Designing a nanobody against an acyl carrier protein

The site on this acyl carrier protein from Actinophytocola sp. poses a problem of mixed chemistry. Leucine, isoleucine, valine, methionine and phenylalanine side chains lie among serines and acidic groups, on a surface made of helices and loops. A binder has to cover the greasy parts while leaving the polar ones with a partner or with access to water.

The target sequence: MSDWDDRFPALLSESLPELPEGAVLESDTDLAAAGLDSVQLISLVMALEAEYGVTFADEYFSSKTFATPGTVWQAVLELRSEKKEVPQSR

The starting nanobody: QVQLVETGGGLVQAGGSLRLSCATSGFISSGALLGWYRQAPGKERELVASILMDWLTAYADSVKGRFTISRDNAKNTISLEMNSLKPDDTAVYYCNIFYYSGGGKQNWGQGTQVTVSS

Predicted complex (target, then binder):
């Protein structure tokens, strides 16, 4: 069961240029089969870090983490709950 | 700082094959993007192939189906198998490590010349 917001699938779709516009990414979609490559994965990680205020530690760089939208979202959730947040003074 | 040394370049006839190797001086983290770039005289350096997490790859369109990048963590090496070589593949080939964190720092090898004769 996915509980992601609307921005998460948008970020994933931006990293999959071969994905048809309007295609629905399901929690178990095989991201490599959908066209994710090494350059796009780095771009995705940077986008996720910026959007959700997290930092992907080296141990998260594995085929399990980036196998599906569901596993990516779970990593984001874990990182948000464990991360030392940079204070926002605004 | 990790050092990179390329080997395997040389002169080959069109249609031939070469295998480039890049020795790294130490362990490379899973989050580092490893790659091969090439630069022909008077041209800009371009990405040829890259690999992340030992398996996730990307290739320039001009080399897809002909070149294969691989990584051997036990030997601390990155390889580029080049088949069906064309004169347009003539260039100096460079091994590269890209760390997206820390400002996108890159480490480069010295380069190895590949010359494909017609």

Residues are numbered sequentially along each chain, not by an antibody scheme. Every structure and outcome here is computed, and none is measured. Each trial edits the best nanobody so far, the incumbent, and is compared with it.

At the start, the binder's CDR1 hydrogen-bonds to target Asp58, its CDR2 covers the region around target Ser38 and Leu41, and its CDR3 lays Tyr100 across a largely hydrophobic patch.

1. Under Ser29 to Tyr, in CDR1, predicted binding is preserved. The serine hydrogen-bonds to target Asp58, whereas the tyrosine rests against it. One contact seems to substitute for the other, and the incumbent stays.

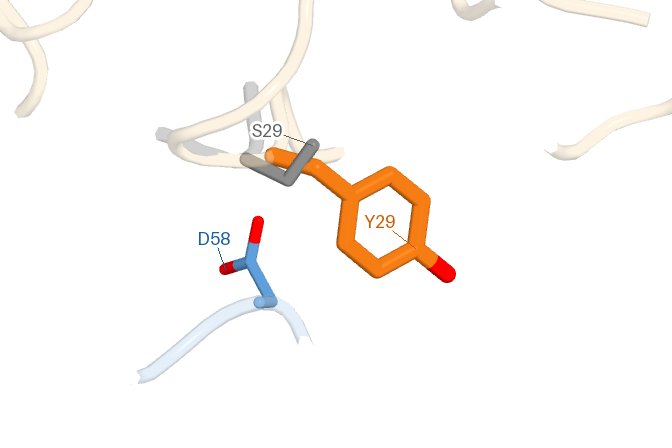
Ser29 to Tyr beside target Asp58, with the old side chain gray, the new one orange and target residues blue. Each close-up shows one of several predicted models, with close polar atoms joined by dashes; the discussion ignores those that don't recur across predictions.

2. With Ser101 to Lys, in CDR3, the modelled complex strengthens. The serine has no lasting partner, but the longer lysine hydrogen-bonds to the backbone of target Phe56. Binder Ser30 and Gly31 lose their backbone bonds to target Asp58, so the lysine's reach, and perhaps its charge on an acidic surface, apparently outweighs them. Lys101 joins the incumbent.

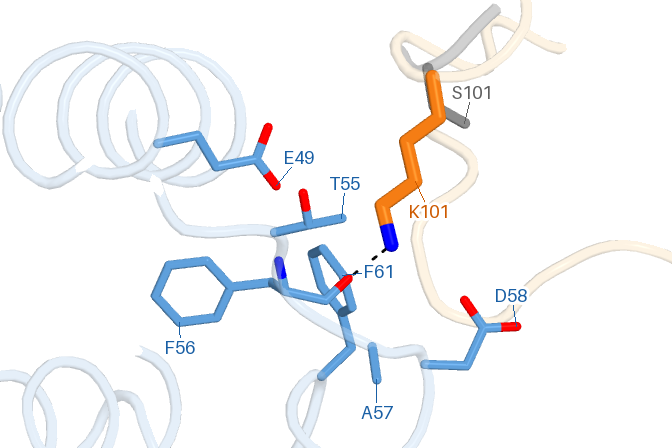
Ser101 to Lys near target Glu49, Phe56 and Asp58.

3. The edit is Tyr99 to Gly, in CDR3, and predicted affinity worsens. The tyrosine only grazes target Asp58, and glycine makes no stable contact. So small a loss hardly explains the result; glycine may loosen the loop that presents Tyr100.

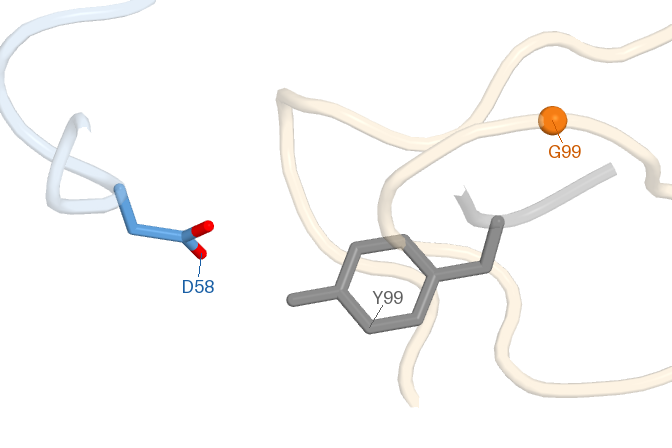
Tyr99 to Gly beside target Asp58.

4. Under Phe98 to Glu, in CDR3, predicted binding is impaired. A glancing contact with target Ile42 disappears. Binder Ser30 and Gly31 regain their bonds to target Asp58, while Ser29 loses its own. The ring may support the binder's loops in a way that a carboxylate cannot.

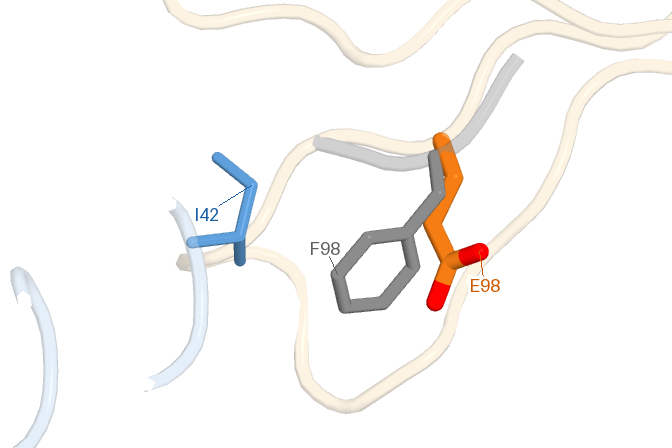
Phe98 to Glu beside target Ile42.

5. With Ser30 to Pro in CDR1 and Lys101 to Gly in CDR3, the modelled complex weakens. Proline sits more snugly against target Asp58 than serine does, but glycine gives up the bond to target Phe56, and binder Ser29 lets go of Asp58. This trial alone cannot divide the blame.

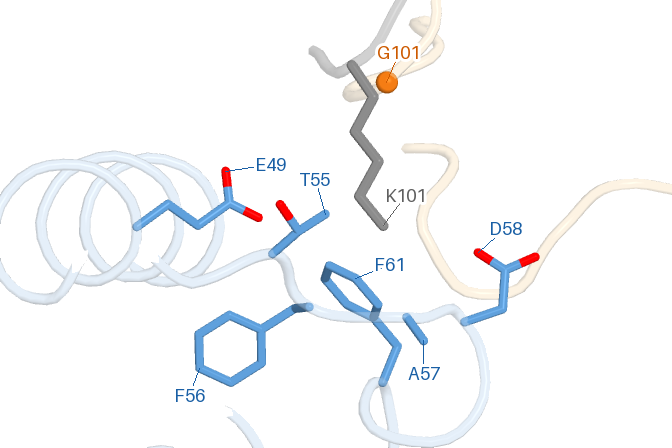
Lys101 to Gly near target Glu49, Phe56 and Asp58.

6. The edit is Leu52 to Glu, in CDR2, and predicted affinity falls sharply. Leucine nestles against target Ser38, Leu41 and Ile42, while the variant cannot be placed reliably on the target. Burying a charge against those hydrophobic side chains is probably too costly.

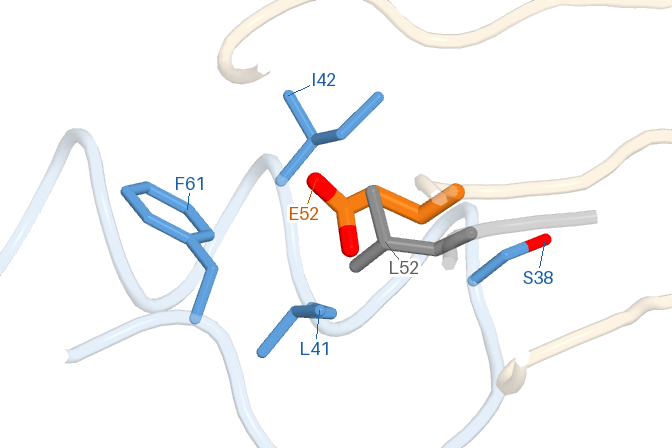
Leu52 to Glu among target Ser38, Leu41, Ile42 and Phe61.

7. Under Leu56 to Tyr and Ala58 to Asp, both in CDR2, predicted binding is impaired. The leucine lies against target Asp37, Ser38 and Leu41, and the alanine touches Asp37 and bonds to Ser38 through its backbone. The variant's position is uncertain. Crowding by the tyrosine and repulsion between the new aspartate and target Asp37 are both plausible.

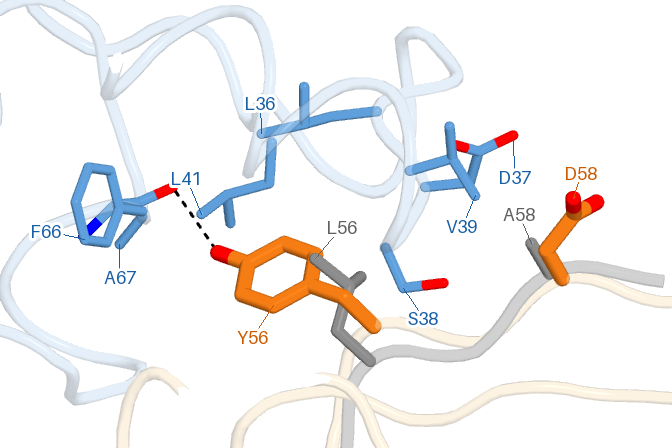
Leu56 to Tyr and Ala58 to Asp near target Asp37, Ser38, Val39 and Leu41.

8. With Phe98 to Val, the modelled complex weakens. The phenylalanine just brushes target Ile42, yet with valine no dependable binding arrangement emerges. Since glutamate also loses here, hydrophobicity alone seems insufficient, and the ring's size or shape may matter.

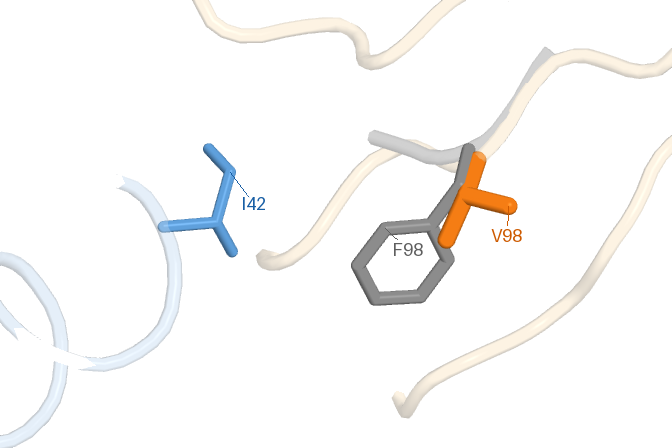
Phe98 to Val beside target Ile42.

9. The edit is Leu52 to His, and predicted affinity worsens. Histidine keeps the contacts with target Ser38, Leu41 and Ile42 and adds Phe61. Binder Leu56 also reaches target Leu36, and binder Ser30 bonds to the backbone of target Asp58. The extra contacts do not pay off, probably because this greasy spot suits a polar ring poorly, though better than a carboxylate.

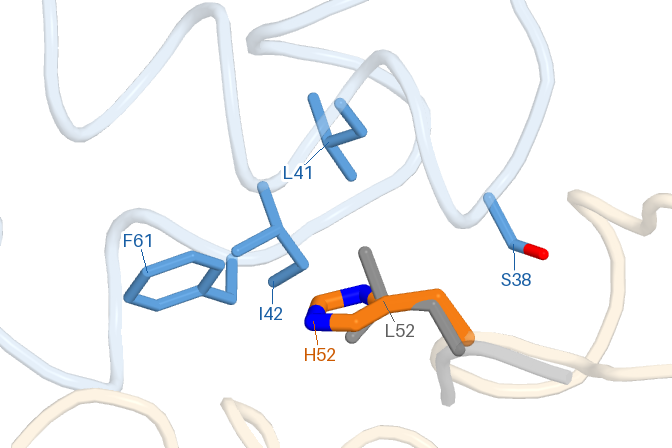
Leu52 to His among target Ser38, Leu41, Ile42 and Phe61.

10. Under Lys101 to Gly alone, predicted binding is impaired. The bond to the backbone of target Phe56 goes, and the returning bonds from binder Ser30 and Gly31 to target Asp58 do not compensate. This mirrors trial 2 and suggests that losing the lysine could account for trial 5.

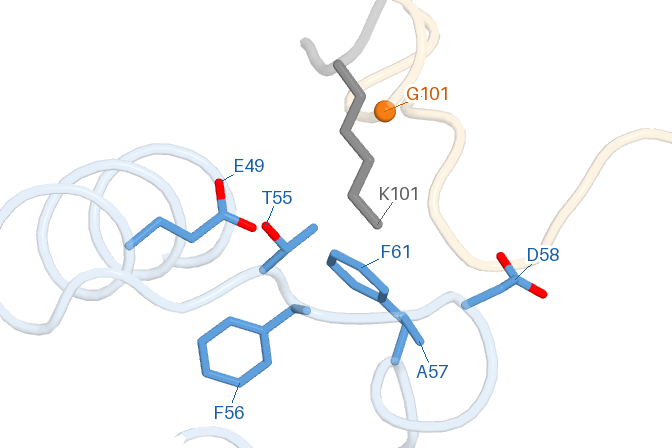
Lys101 to Gly near target Glu49, Phe56 and Asp58.

11. With Gly31 to Lys and Leu33 to Pro, both in CDR1, the modelled complex weakens greatly. The glycine skims target Ile42, Asp58 and Phe61, and the leucine touches target Ser38. The variant finds no convincing fit. Lysine may lack room, or proline may distort the backbone, or both.

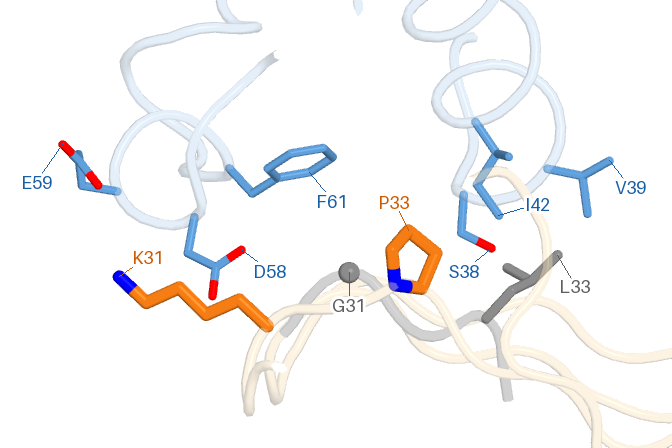
Gly31 to Lys and Leu33 to Pro near target Ser38, Ile42, Asp58 and Phe61.

12. The edit is Ser50 to Val, in CDR2, and predicted affinity improves. A hydrogen bond to target Ser38 gives way to light contact with Ser38 and Val39. Binder Ser30 closes on target Asp58, while binder Leu52 and Met53 slip off target Ser38 and Ser62, respectively. The contacts do not clearly explain the gain, though valine may suit a sheltered spot beside Val39. Val50 joins the incumbent.

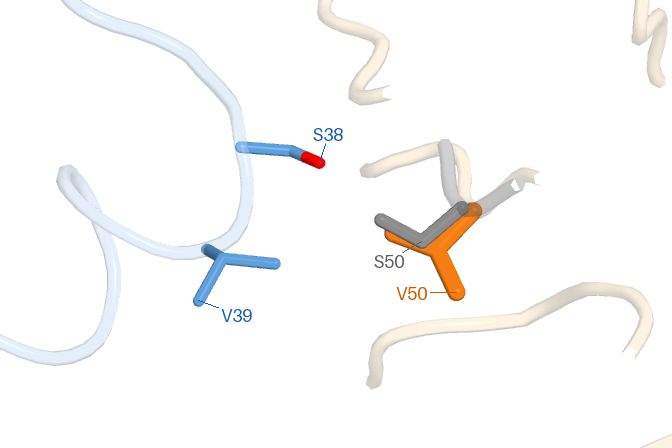
Ser50 to Val beside target Ser38 and Val39.

13. Under Leu33 to Pro in CDR1 and Tyr100 to Pro in CDR3, predicted binding is severely impaired. The leucine now covers target Ser38, Val39 and Ile42. The tyrosine spans target Ile42, Val45, Met46, Glu49 and Phe61, hydrogen-bonding to Glu49. The variant has no trustworthy placement. Either proline could be responsible, since each removes a well-used side chain and constrains the backbone.

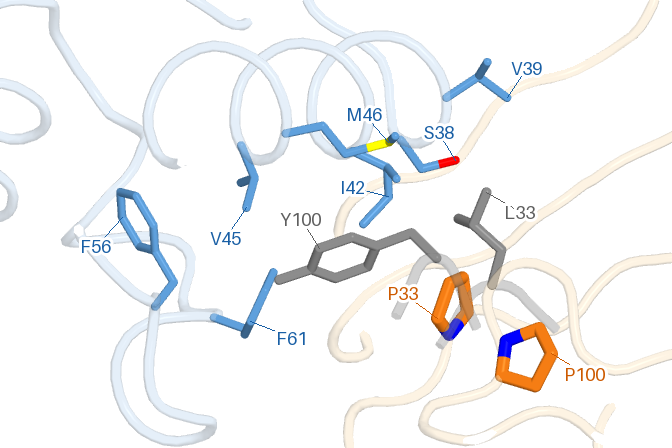
Leu33 to Pro and Tyr100 to Pro, overlaid on the incumbent's pose, near target Val39, Ile42, Met46 and Phe61.

14. With Gly31 to Phe, the modelled complex weakens greatly. Glycine lies just within reach of target Ile42, Asp58 and Phe61, and the variant cannot be positioned with confidence. As the lysine in trial 11 also suggests, there may be no room for bulk, or the loop may need glycine's backbone freedom.

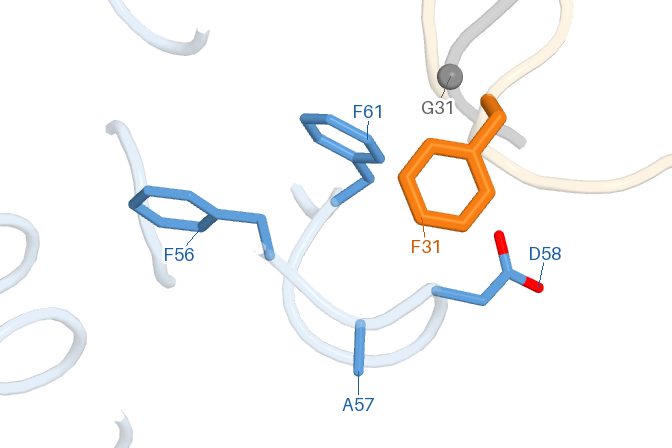
Gly31 to Phe near target Asp58 and Phe61.

15. The edits are Ile51 to Val and Trp55 to Tyr, both in CDR2, and predicted affinity worsens. Position 51 stays clear of the target. Tryptophan covers target Leu41, Ser62 and Ser63, but tyrosine reaches only Ser63. Binder Leu52 and Met53 gain contacts while Ser30 and Leu33 lose some. The smaller ring is the likelier cause, though it is not tested alone.

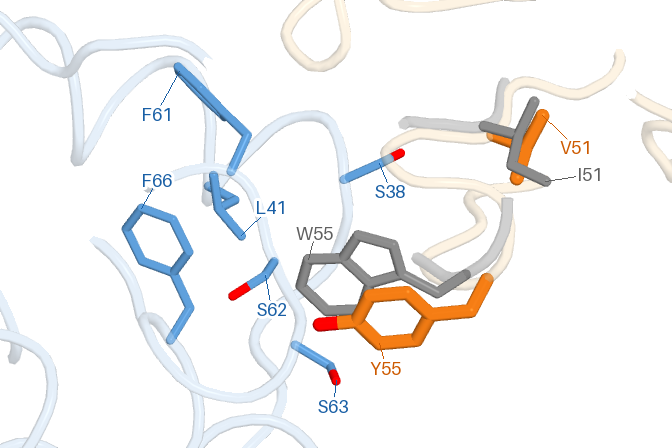
Ile51 to Val and Trp55 to Tyr near target Leu41, Ser62 and Ser63.

16. Under Thr57 to Ala and Ala58 to Tyr, both in CDR2, predicted binding is improved. Both positions keep their backbone bonds to target Ser38, and tyrosine meets target Asp37 and Val39 as alanine does, presumably over more surface. Binder Ser30 and Leu52 reach target Phe61, and Val50 gains a backbone bond to target Ser38, although Lys101 releases target Phe56. The credit belongs to the pair, and both join the incumbent.

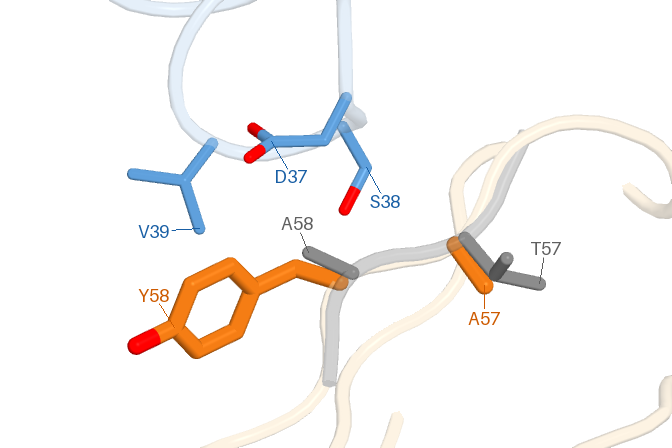
Thr57 to Ala and Ala58 to Tyr beside target Asp37, Ser38 and Val39.

17. With Ser29 to Tyr on this incumbent, the modelled complex holds about as before. Tyrosine only grazes target Asp58, and binder Ser30 supplies a replacement hydrogen bond, while Ser30 and Leu52 leave target Phe61. Position 29 again looks tolerant, and the incumbent stays.

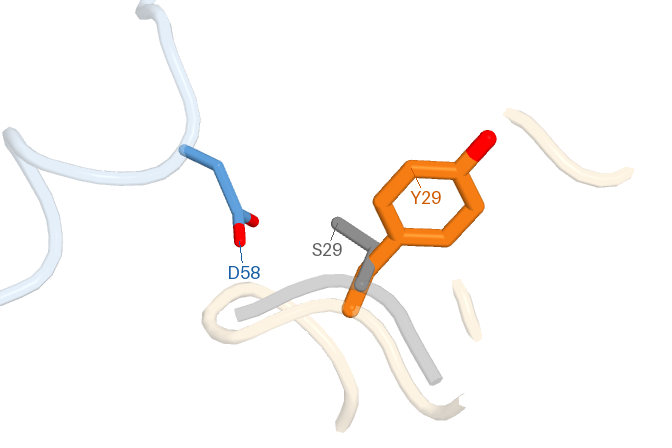
Ser29 to Tyr beside target Asp58.

18. The edit is Tyr58 to Asn, and predicted affinity drops steeply. Asparagine hydrogen-bonds to target Asp37 and Ser38 but loses target Val39, which both alanine and tyrosine touch. Nonpolar cover seems worth more here than added hydrogen bonds, which have to compete with water.

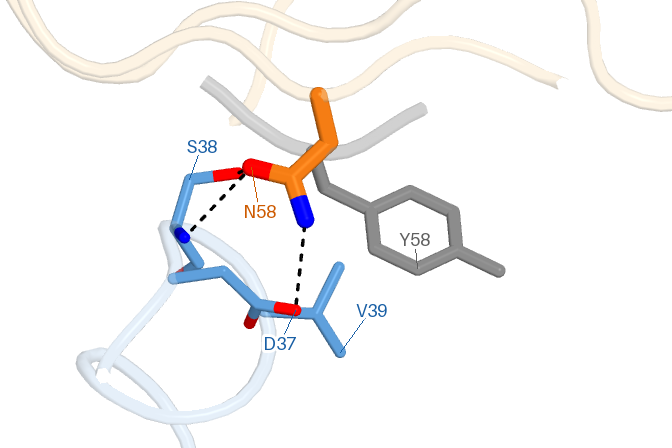
Tyr58 to Asn beside target Asp37, Ser38 and Val39.

19. Under Ser29 to Val in CDR1 and Tyr100 to Thr in CDR3, predicted binding is severely impaired. Valine cannot keep the hydrogen bond to target Asp58, and threonine abandons the tyrosine's whole patch. New contacts from binder Phe98 and Tyr99, to target Val39 and Ile42 respectively, do not make up for it. Given the earlier tolerance at position 29, losing Tyr100 is the probable cause, though it is not isolated.

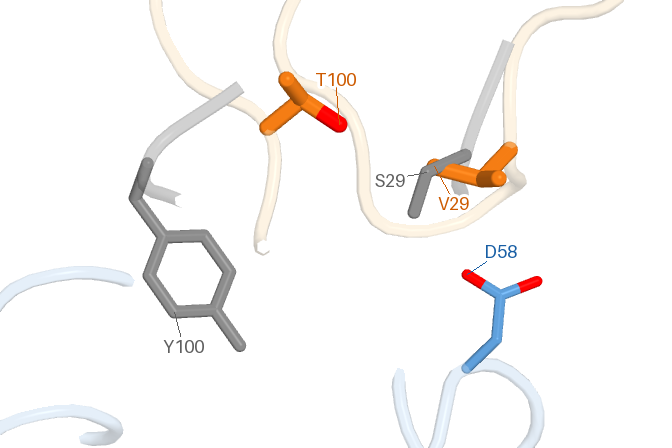
Ser29 to Val and Tyr100 to Thr, with the old binder overlaid on the new pose and target Asp58 shown.

The best design is the incumbent from trial 16, carrying Ser50 to Val, Thr57 to Ala, Ala58 to Tyr and Ser101 to Lys. It is predicted to bind far better than the start, with a confidently modelled interface in which Lys101 forms a salt bridge to target Glu49.

The final nanobody: QVQLVETGGGLVQAGGSLRLSCATSGFISSGALLGWYRQAPGKERELVAVILMDWLAYYADSVKGRFTISRDNAKNTISLEMNSLKPDDTAVYYCNIFYYKGGGKQNWGQGTQVTVSS

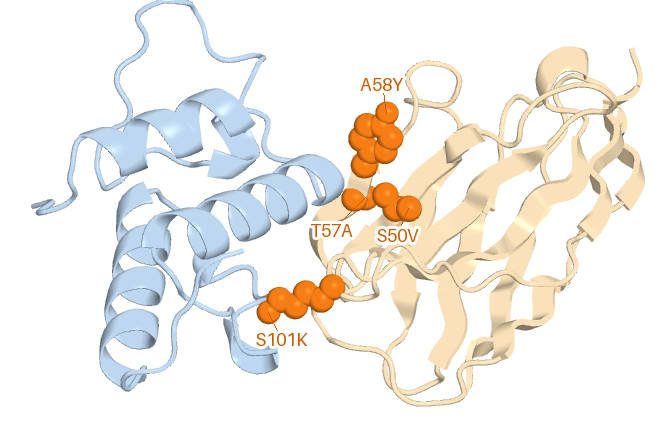
The final complex, with the target pale blue, the binder pale orange and the side chains changed from the start as orange spheres.

The predictions favor nonpolar cover with a few well-placed polar groups. In the binder's CDR3, that means Tyr100 across target Ile42, Val45, Met46 and Phe61, a long cationic side chain at 101 near target Glu49, and aromatic rings kept at 98 and 99. In CDR2, they favor valine at 50, leucine at 52 against target Leu41 and Phe61, and tyrosine at 58 over target Asp37 and Val39, with backbone bonds anchoring target Ser38. Binder Leu33, Trp55 and Leu56 also carry the interface, though they are only changed alongside other edits. Binder Ser29 and Ser30 hold target Asp58, with some latitude at 29.

The predictions disfavor bulk at binder position 31, polar or acidic side chains at 52 and 58, and shrinking the CDR3 side chains. Every variant with a new proline also fares worse, though always with a second edit present.